Q: A glutamine sits at the center of this site, on a target helix flanked by hydrophobic side chains. The target is a STAS domain-containing protein from Gammaproteobacteria.

Its sequence: MTIHLEEDGETCRLAIEGEMSIYEAADHKNGLFERLEGCREMVLDLSGVGELDSAGLQLLLMLKREAEAGGKRLQLVNHSQAVYAVLELLKMEQHFGDPMVIPAEWRTP

The starting minibinder, 83 residues long: SEVEVEIKVSLRGKEKEFTVILGPDKEDYVEEMVKVLQEFFPPDSPNVKKFKEHLRVAWELDPDEAIKNAKSHIKLFLYKLEQ

Backbone model:
């Protein structure tokens, strides 16, 4: 799992590539939370996330909780199909703030 | 502290409801959550072992979130088994 960081004023923009899974989540937890501490808004680009399991999901939920506790904003953008499938399964499409922007072809009629 | 949670699962046409008491520590959490899968799998199956690994990681990341999201952990784990 690779995390790319770009800072613009008080906004941190992170792109995650690879798996958010039990094999990766613990290794990256401290880095993500340290970066959240240093910004007022975190924009998390999930386009490169090929796998999301329960550990990866919990990491996202923990980030949301920590951002709210610190008066910060967490925004998830560019959801991969893998991430969207998990959030739809769990009915968490709106849990992380604004509605997800996804290709219409991913929605089942 | 301990949290009482009602969990409803369906797998392979079987549907079961459970009342579990989660916490106060990691092994109590893991043991209670595993009871849900033991209706579908033997205690020594690879699926139960894998579920335990997921639950331990979830607890190590954050115990309060692991308990709060117990239903989601089970639902997602069962979903992944069907892939």
């Amino acid at each position: 799992m690779t995390i790319h960081l770009e800072e613009d004023g008080e906004t941190c923009r992170l792109a995650i590539e690879g798996e958010m899974s039990i094999y990766e989540a613990a290794d990256h937890k401290n880095g993500l939370f340290e970066r959240l501490e240093g910004c007022r808004e975190m924009v998390l680009d999930l386009s490169g996330v090929g796998e999301l399991d329960s550990a990866g999901l919990q990491l996202l939920l923990m980030l949301k909780r920590e951002a709210e506790a610190g008066g910060k904003r967490l925004q998830l953008v560019n959801h991969s199909q893998a991430v969207y499938a998990v959030l739809e399964l769990l009915k968490m499409e709106q849990h992380f703030g604004d509605p997800m922007v996804i290709p219409a072809e991913w929605r089942t009629p | 502290s301990e949290v009482e949670v009602e969990i409803k699962v369906s797998l392979r046409g079987k549907e079961k409801e459970f009342t579990v008491i989660l916490g106060p520590d990691k092994e109590d959490y893991v043991e209670e959550m595993v009871k849900v899968l033991q209706e579908f799998f033997p205690p020594d199956s690879p699926n139960v072992k894998k579920f335990k690994e997921h639950l331990r990681v979830a607890w190590e990341l954050d115990p309060d979130e692991a308990i709060k999201n117990a239903k989601s952990h089970i639902k997602l784990f069962l979903y992944k088994l069907e892939q």

How are replacements judged?

A: All structures and binding changes here are computed, with nothing measured in a lab. Each step is compared with the template, the best design so far.

Q: What does A58S/E65Y/K75P do? Binder A58 makes a backbone hydrogen bond to that glutamine, target Q58; E65 forms a salt bridge with target R65; K75 rests on target L89 and L90.

A: It is predicted to be tolerated, and the template stays. S58 adds a hydrogen bond to target Q58, Y65 trades the salt bridge for contact with target L61, and P75 only grazes its leucines. Gains and losses may cancel.

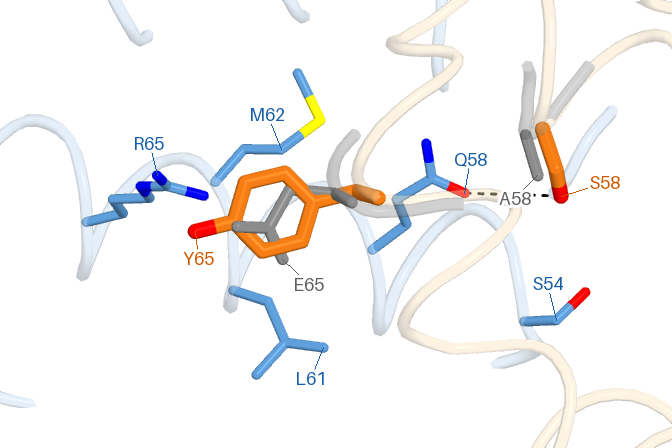
E65Y and A58S near target Q58, L61 and R65, with old side chains gray, new ones orange and target residues blue. The close-ups each come from a single predicted structure, whose polar contacts are dashed; the text goes by what most predictions agree on, which may be fewer bonds.

Q: And E65K, reversing the charge that pairs with target R65?

A: Predicted affinity decreases sharply. The lysine still touches target Q58 and R65, but probably turns attraction into repulsion.

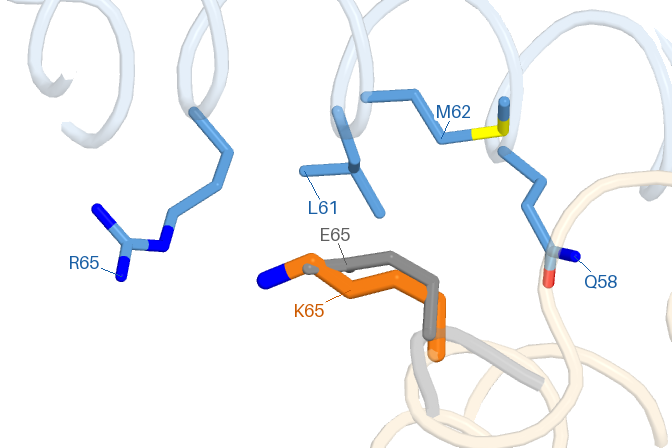
E65K beside target Q58, M62 and R65.

Q: Binder A66, in helix 3, only brushes target Q58. What about A66G?

A: The predicted effect is neutral, so alanine stays. Glycine brushes Q58 too, suggesting the methyl group contributes little.

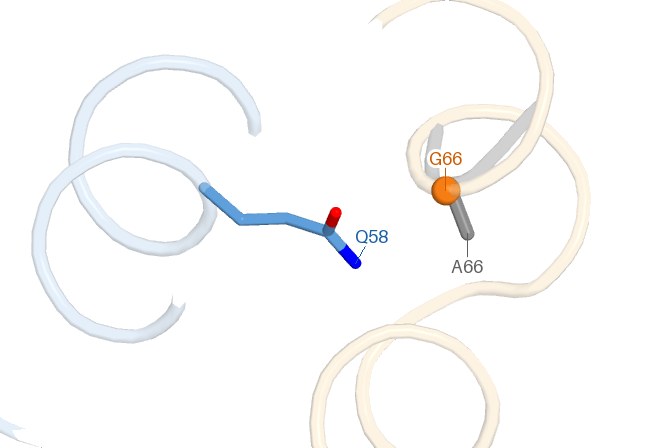
A66G beside target Q58.

Q: How does V57Y/E65Q/L76N fare? Binder V57 touches target I22, E65 pairs with target R65, and L76 lies against target D53 and V86.

A: It is computed to be unfavorable. Y57 additionally reaches target Y23, Q65 offers a hydrogen bond in place of the salt bridge, and N76 leaves target V86 to bond with the S54 backbone. Lost charge pairing or lost hydrophobic contact could be responsible.

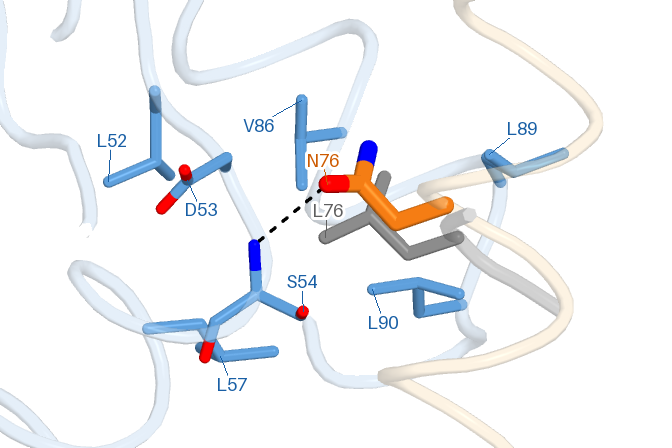
L76N among target D53, S54 and V86.

Q: Binder K80 forms a salt bridge with target E51 and bonds to the L52 backbone. What happens with K80A?

A: Predicted affinity hardly moves, and the template is unchanged. Alanine makes no lasting contact; perhaps water competes for the lysine's interactions, limiting their worth.

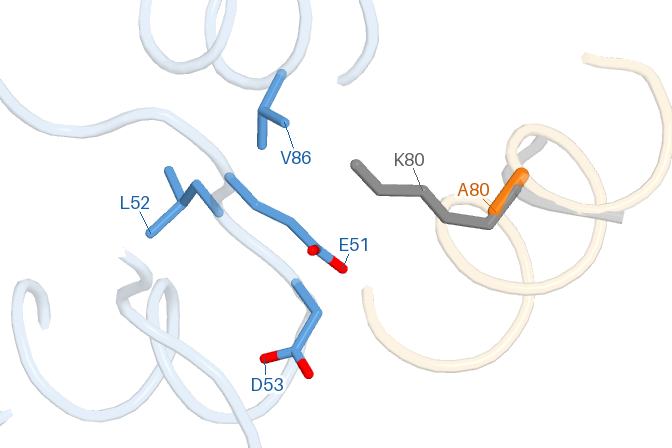
K80A near target E51 and L52.

Q: And V57W, where the helix 2 valine touches target I22?

A: It is predicted to be tolerated, but is not kept. Tryptophan spreads over target I22, A25, A26, A55 and Q58, while binder L61 loses contacts there. The two may compete for one surface.

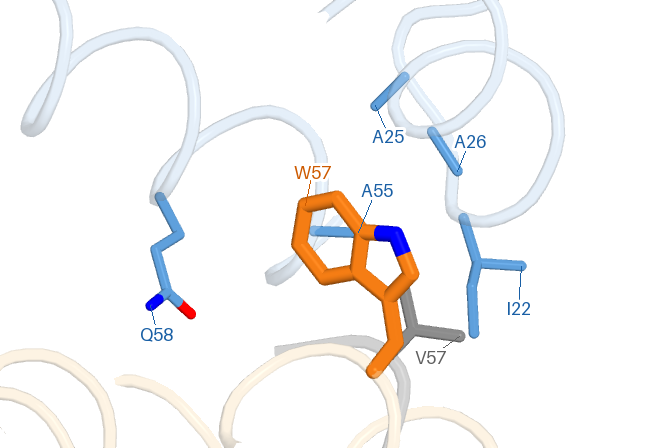
V57W against target I22, A25, A26, A55 and Q58.

Q: Binder K68, in helix 3, has no stable target contact. What does K68R bring?

A: The predicted effect is positive, and this becomes the template. R68 lies against target R65 despite their like charges, and binder D62 loses its salt bridge to that residue. Arginines can stack their flat guanidinium groups, which might explain the gain.

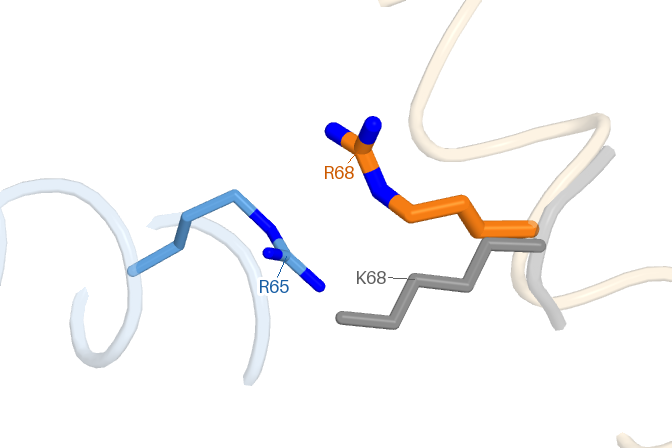
K68R beside target R65.

Q: What about K75R? This lysine contacts target L89 and L90 and bonds to the L89 backbone.

A: The computed effect is negligible, so lysine stays. Arginine scarcely reaches either leucine, suggesting those contacts are dispensable.

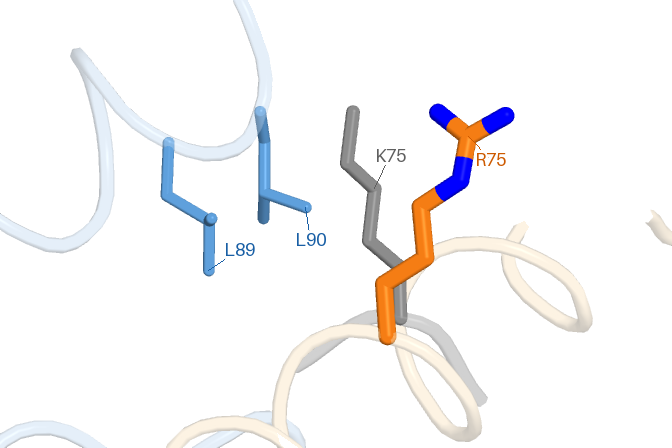
K75R near target L89 and L90.

Q: How about E2N/E27D/S72E? Binder E2, in a loop, and E27, in helix 1, have no lasting target contact; S72, in helix 3, touches target L90.

A: This design is predicted to bind more tightly, and all three replacements enter the template. E72 reaches target L57, L90 and M92, and binder H73 gains a hydrogen bond to target S54. The longer side chain at 72 is a plausible cause, though no step isolates it.

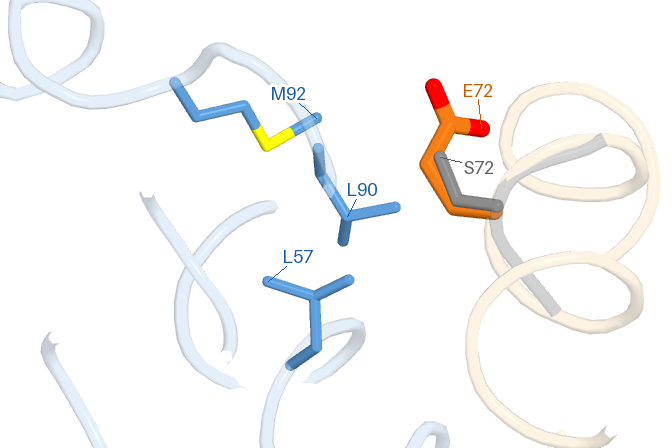
S72E among target L57, L90 and M92.

Q: Binder E65 now lies on target Q58 and M62 and still pairs with target R65. What does E65N do?

A: It is predicted to be severely damaging. Asparagine keeps those neighbors but only hydrogen-bonds to R65. A short, neutral side chain apparently cannot replace the salt bridge; the earlier tyrosine may have compensated through broader packing or its accompanying replacements.

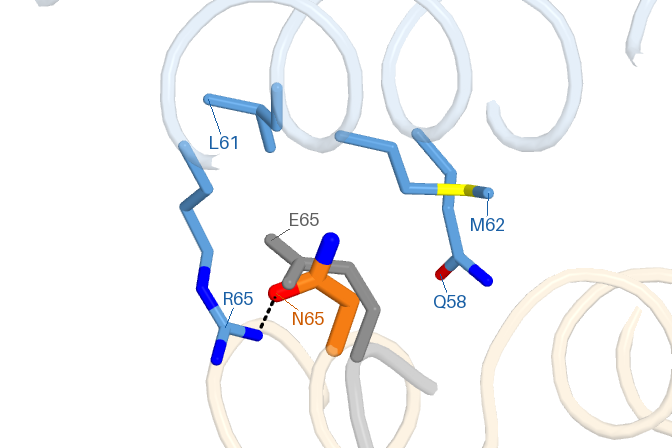
E65N beside target Q58, M62 and R65.

Q: And E53F/A58H/D62L? Binder E53 grazes target I22, A58 has its backbone bond to target Q58, and loop residue D62 touches target M62.

A: The predicted effect is strongly negative. The binder cannot be placed reliably on the target, so contacts offer no explanation.

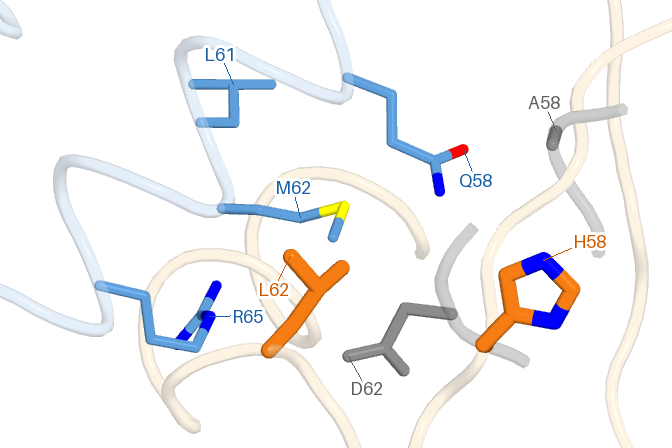
A58H and D62L, laid onto the template's pose, near target Q58, M62 and R65.

Q: What of L61Y/A66G/K75S? Binder L61, in helix 2, sits among target A25, A26, K29 and M62; A66 brushes target Q58; K75 rests on target L89 and L90.

A: It is predicted to bind far more weakly. Y61 keeps the same neighbors, but a bond to the target A26 backbone replaces the one to K29. G66 and S75 make only glancing contact. Since positions 66 and 75 accept changes in other steps, the bulky tyrosine is the likeliest cause, though unproven.

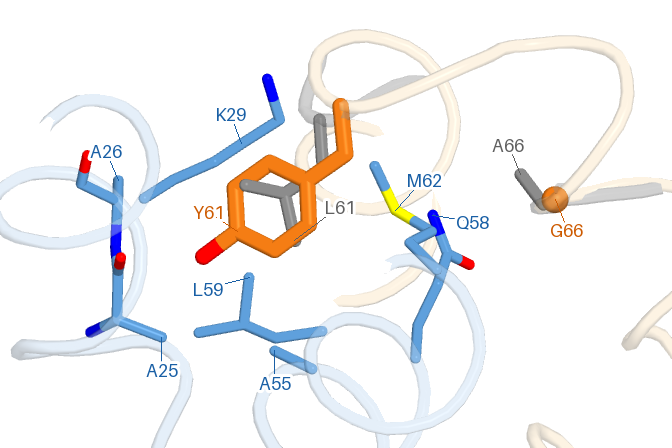
L61Y and A66G near target A25, A26, K29, Q58 and M62.

Q: How does E65W/A66N/Y79M fare? Binder E65 pairs with target R65, A66 brushes target Q58, and Y79 leans on target L89.

A: It is computed to be highly unfavorable. W65 lies on target L57, Q58 and L61, N66 bonds to target Q58, and M79 keeps target L89. The salt bridge disappears, as do backbone bonds from binder A58 and L61; any of these losses could matter.

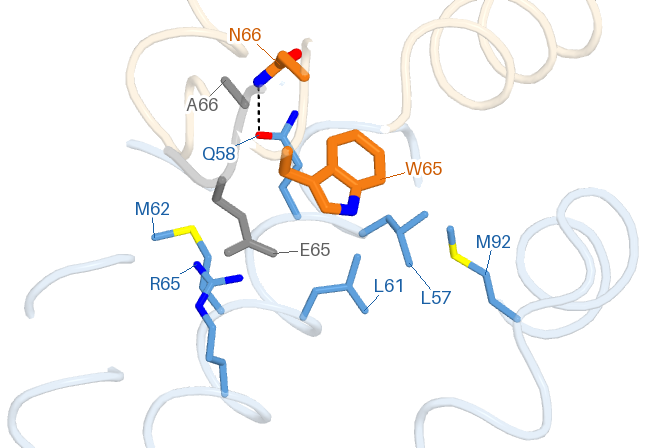
E65W and A66N near target L57, Q58, L61 and R65.

Q: And Y79W alone, enlarging the ring that leans on target L89?

A: Predicted affinity is about the same, so tyrosine stays. Tryptophan also reaches target A85, apparently to little benefit.

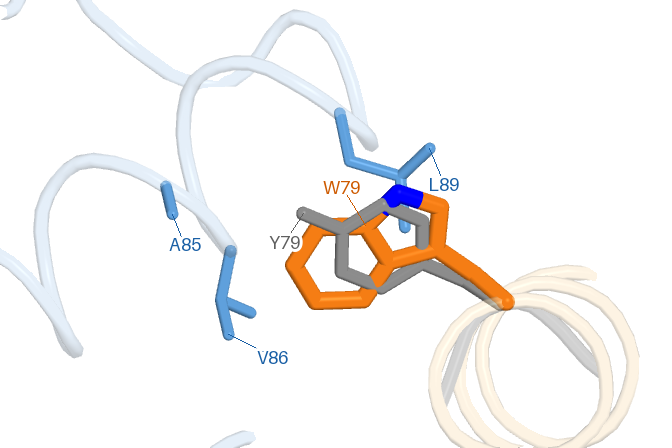
Y79W beside target A85, V86 and L89.

Q: What does A66G do on the current template, where alanine still brushes target Q58?

A: It is again predicted to be tolerated, and is not carried forward. Contact remains marginal, which probably explains the indifference.

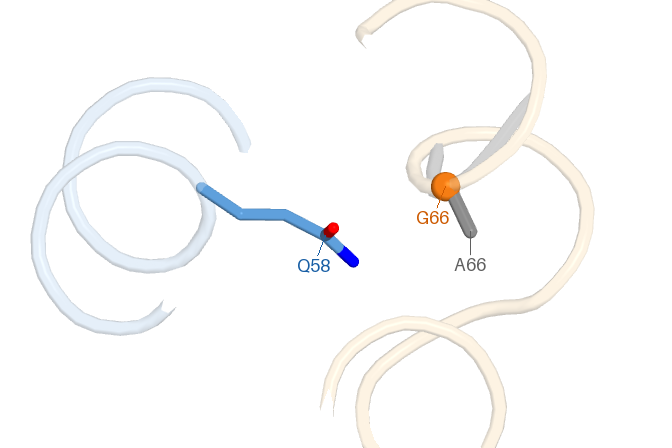
A66G next to target Q58.

Q: What about A58V, at the helix 2 alanine whose backbone bonds to target Q58?

A: Predicted affinity increases, and valine joins the template. It keeps that bond and nestles against target S54, A55 and Q58, while binder L61 gains target A55 and L59 but loses A26. A compact hydrophobic branch probably fills space that alanine leaves open.

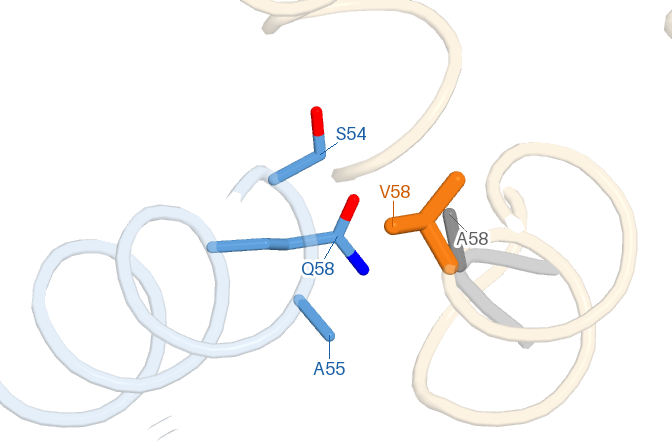
A58V against target S54, A55 and Q58.

Q: Which design is best overall?

A: The one carrying E2N/E27D/A58V/K68R/S72E. It is predicted to bind far more tightly than the start, with a confidently modelled interface.

Its sequence: SNVEVEIKVSLRGKEKEFTVILGPDKDDYVEEMVKVLQEFFPPDSPNVKKFKEHLRVVWELDPDEAIRNAKEHIKLFLYKLEQ

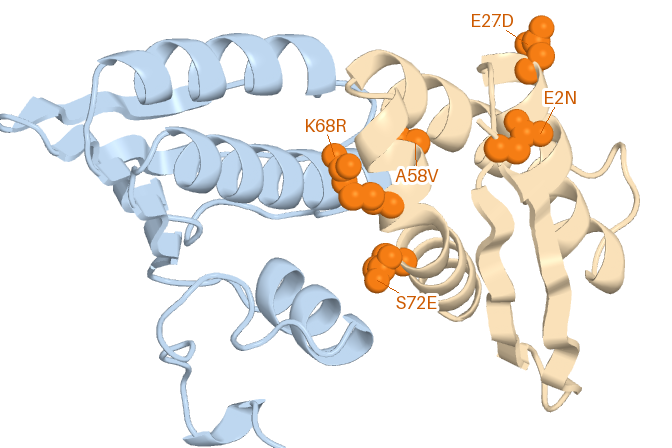
The final complex, with the target pale blue, the binder pale orange and side chains that differ from the start as orange spheres.

Q: So what does this target want from a binder?

A: The predictions favor two helices gathered around target Q58, with hydrogen bonds from binder H73 and the backbones of V58 and A66. On helix 2, they favor a compact hydrophobic residue at 58 and probably leucine at 61. On helix 3, they favor glutamate at 65 and arginine at 68, both meeting target R65, and possibly a longer side chain at 72 and a hydrophobic one at 76. Binder positions 57, 66, 75, 79 and 80 look more forgiving.

They weigh most clearly against lysine or asparagine at binder position 65. Rings at 58 or 61 and a polar residue at 76 also deserve caution, though that evidence comes only from combined replacements.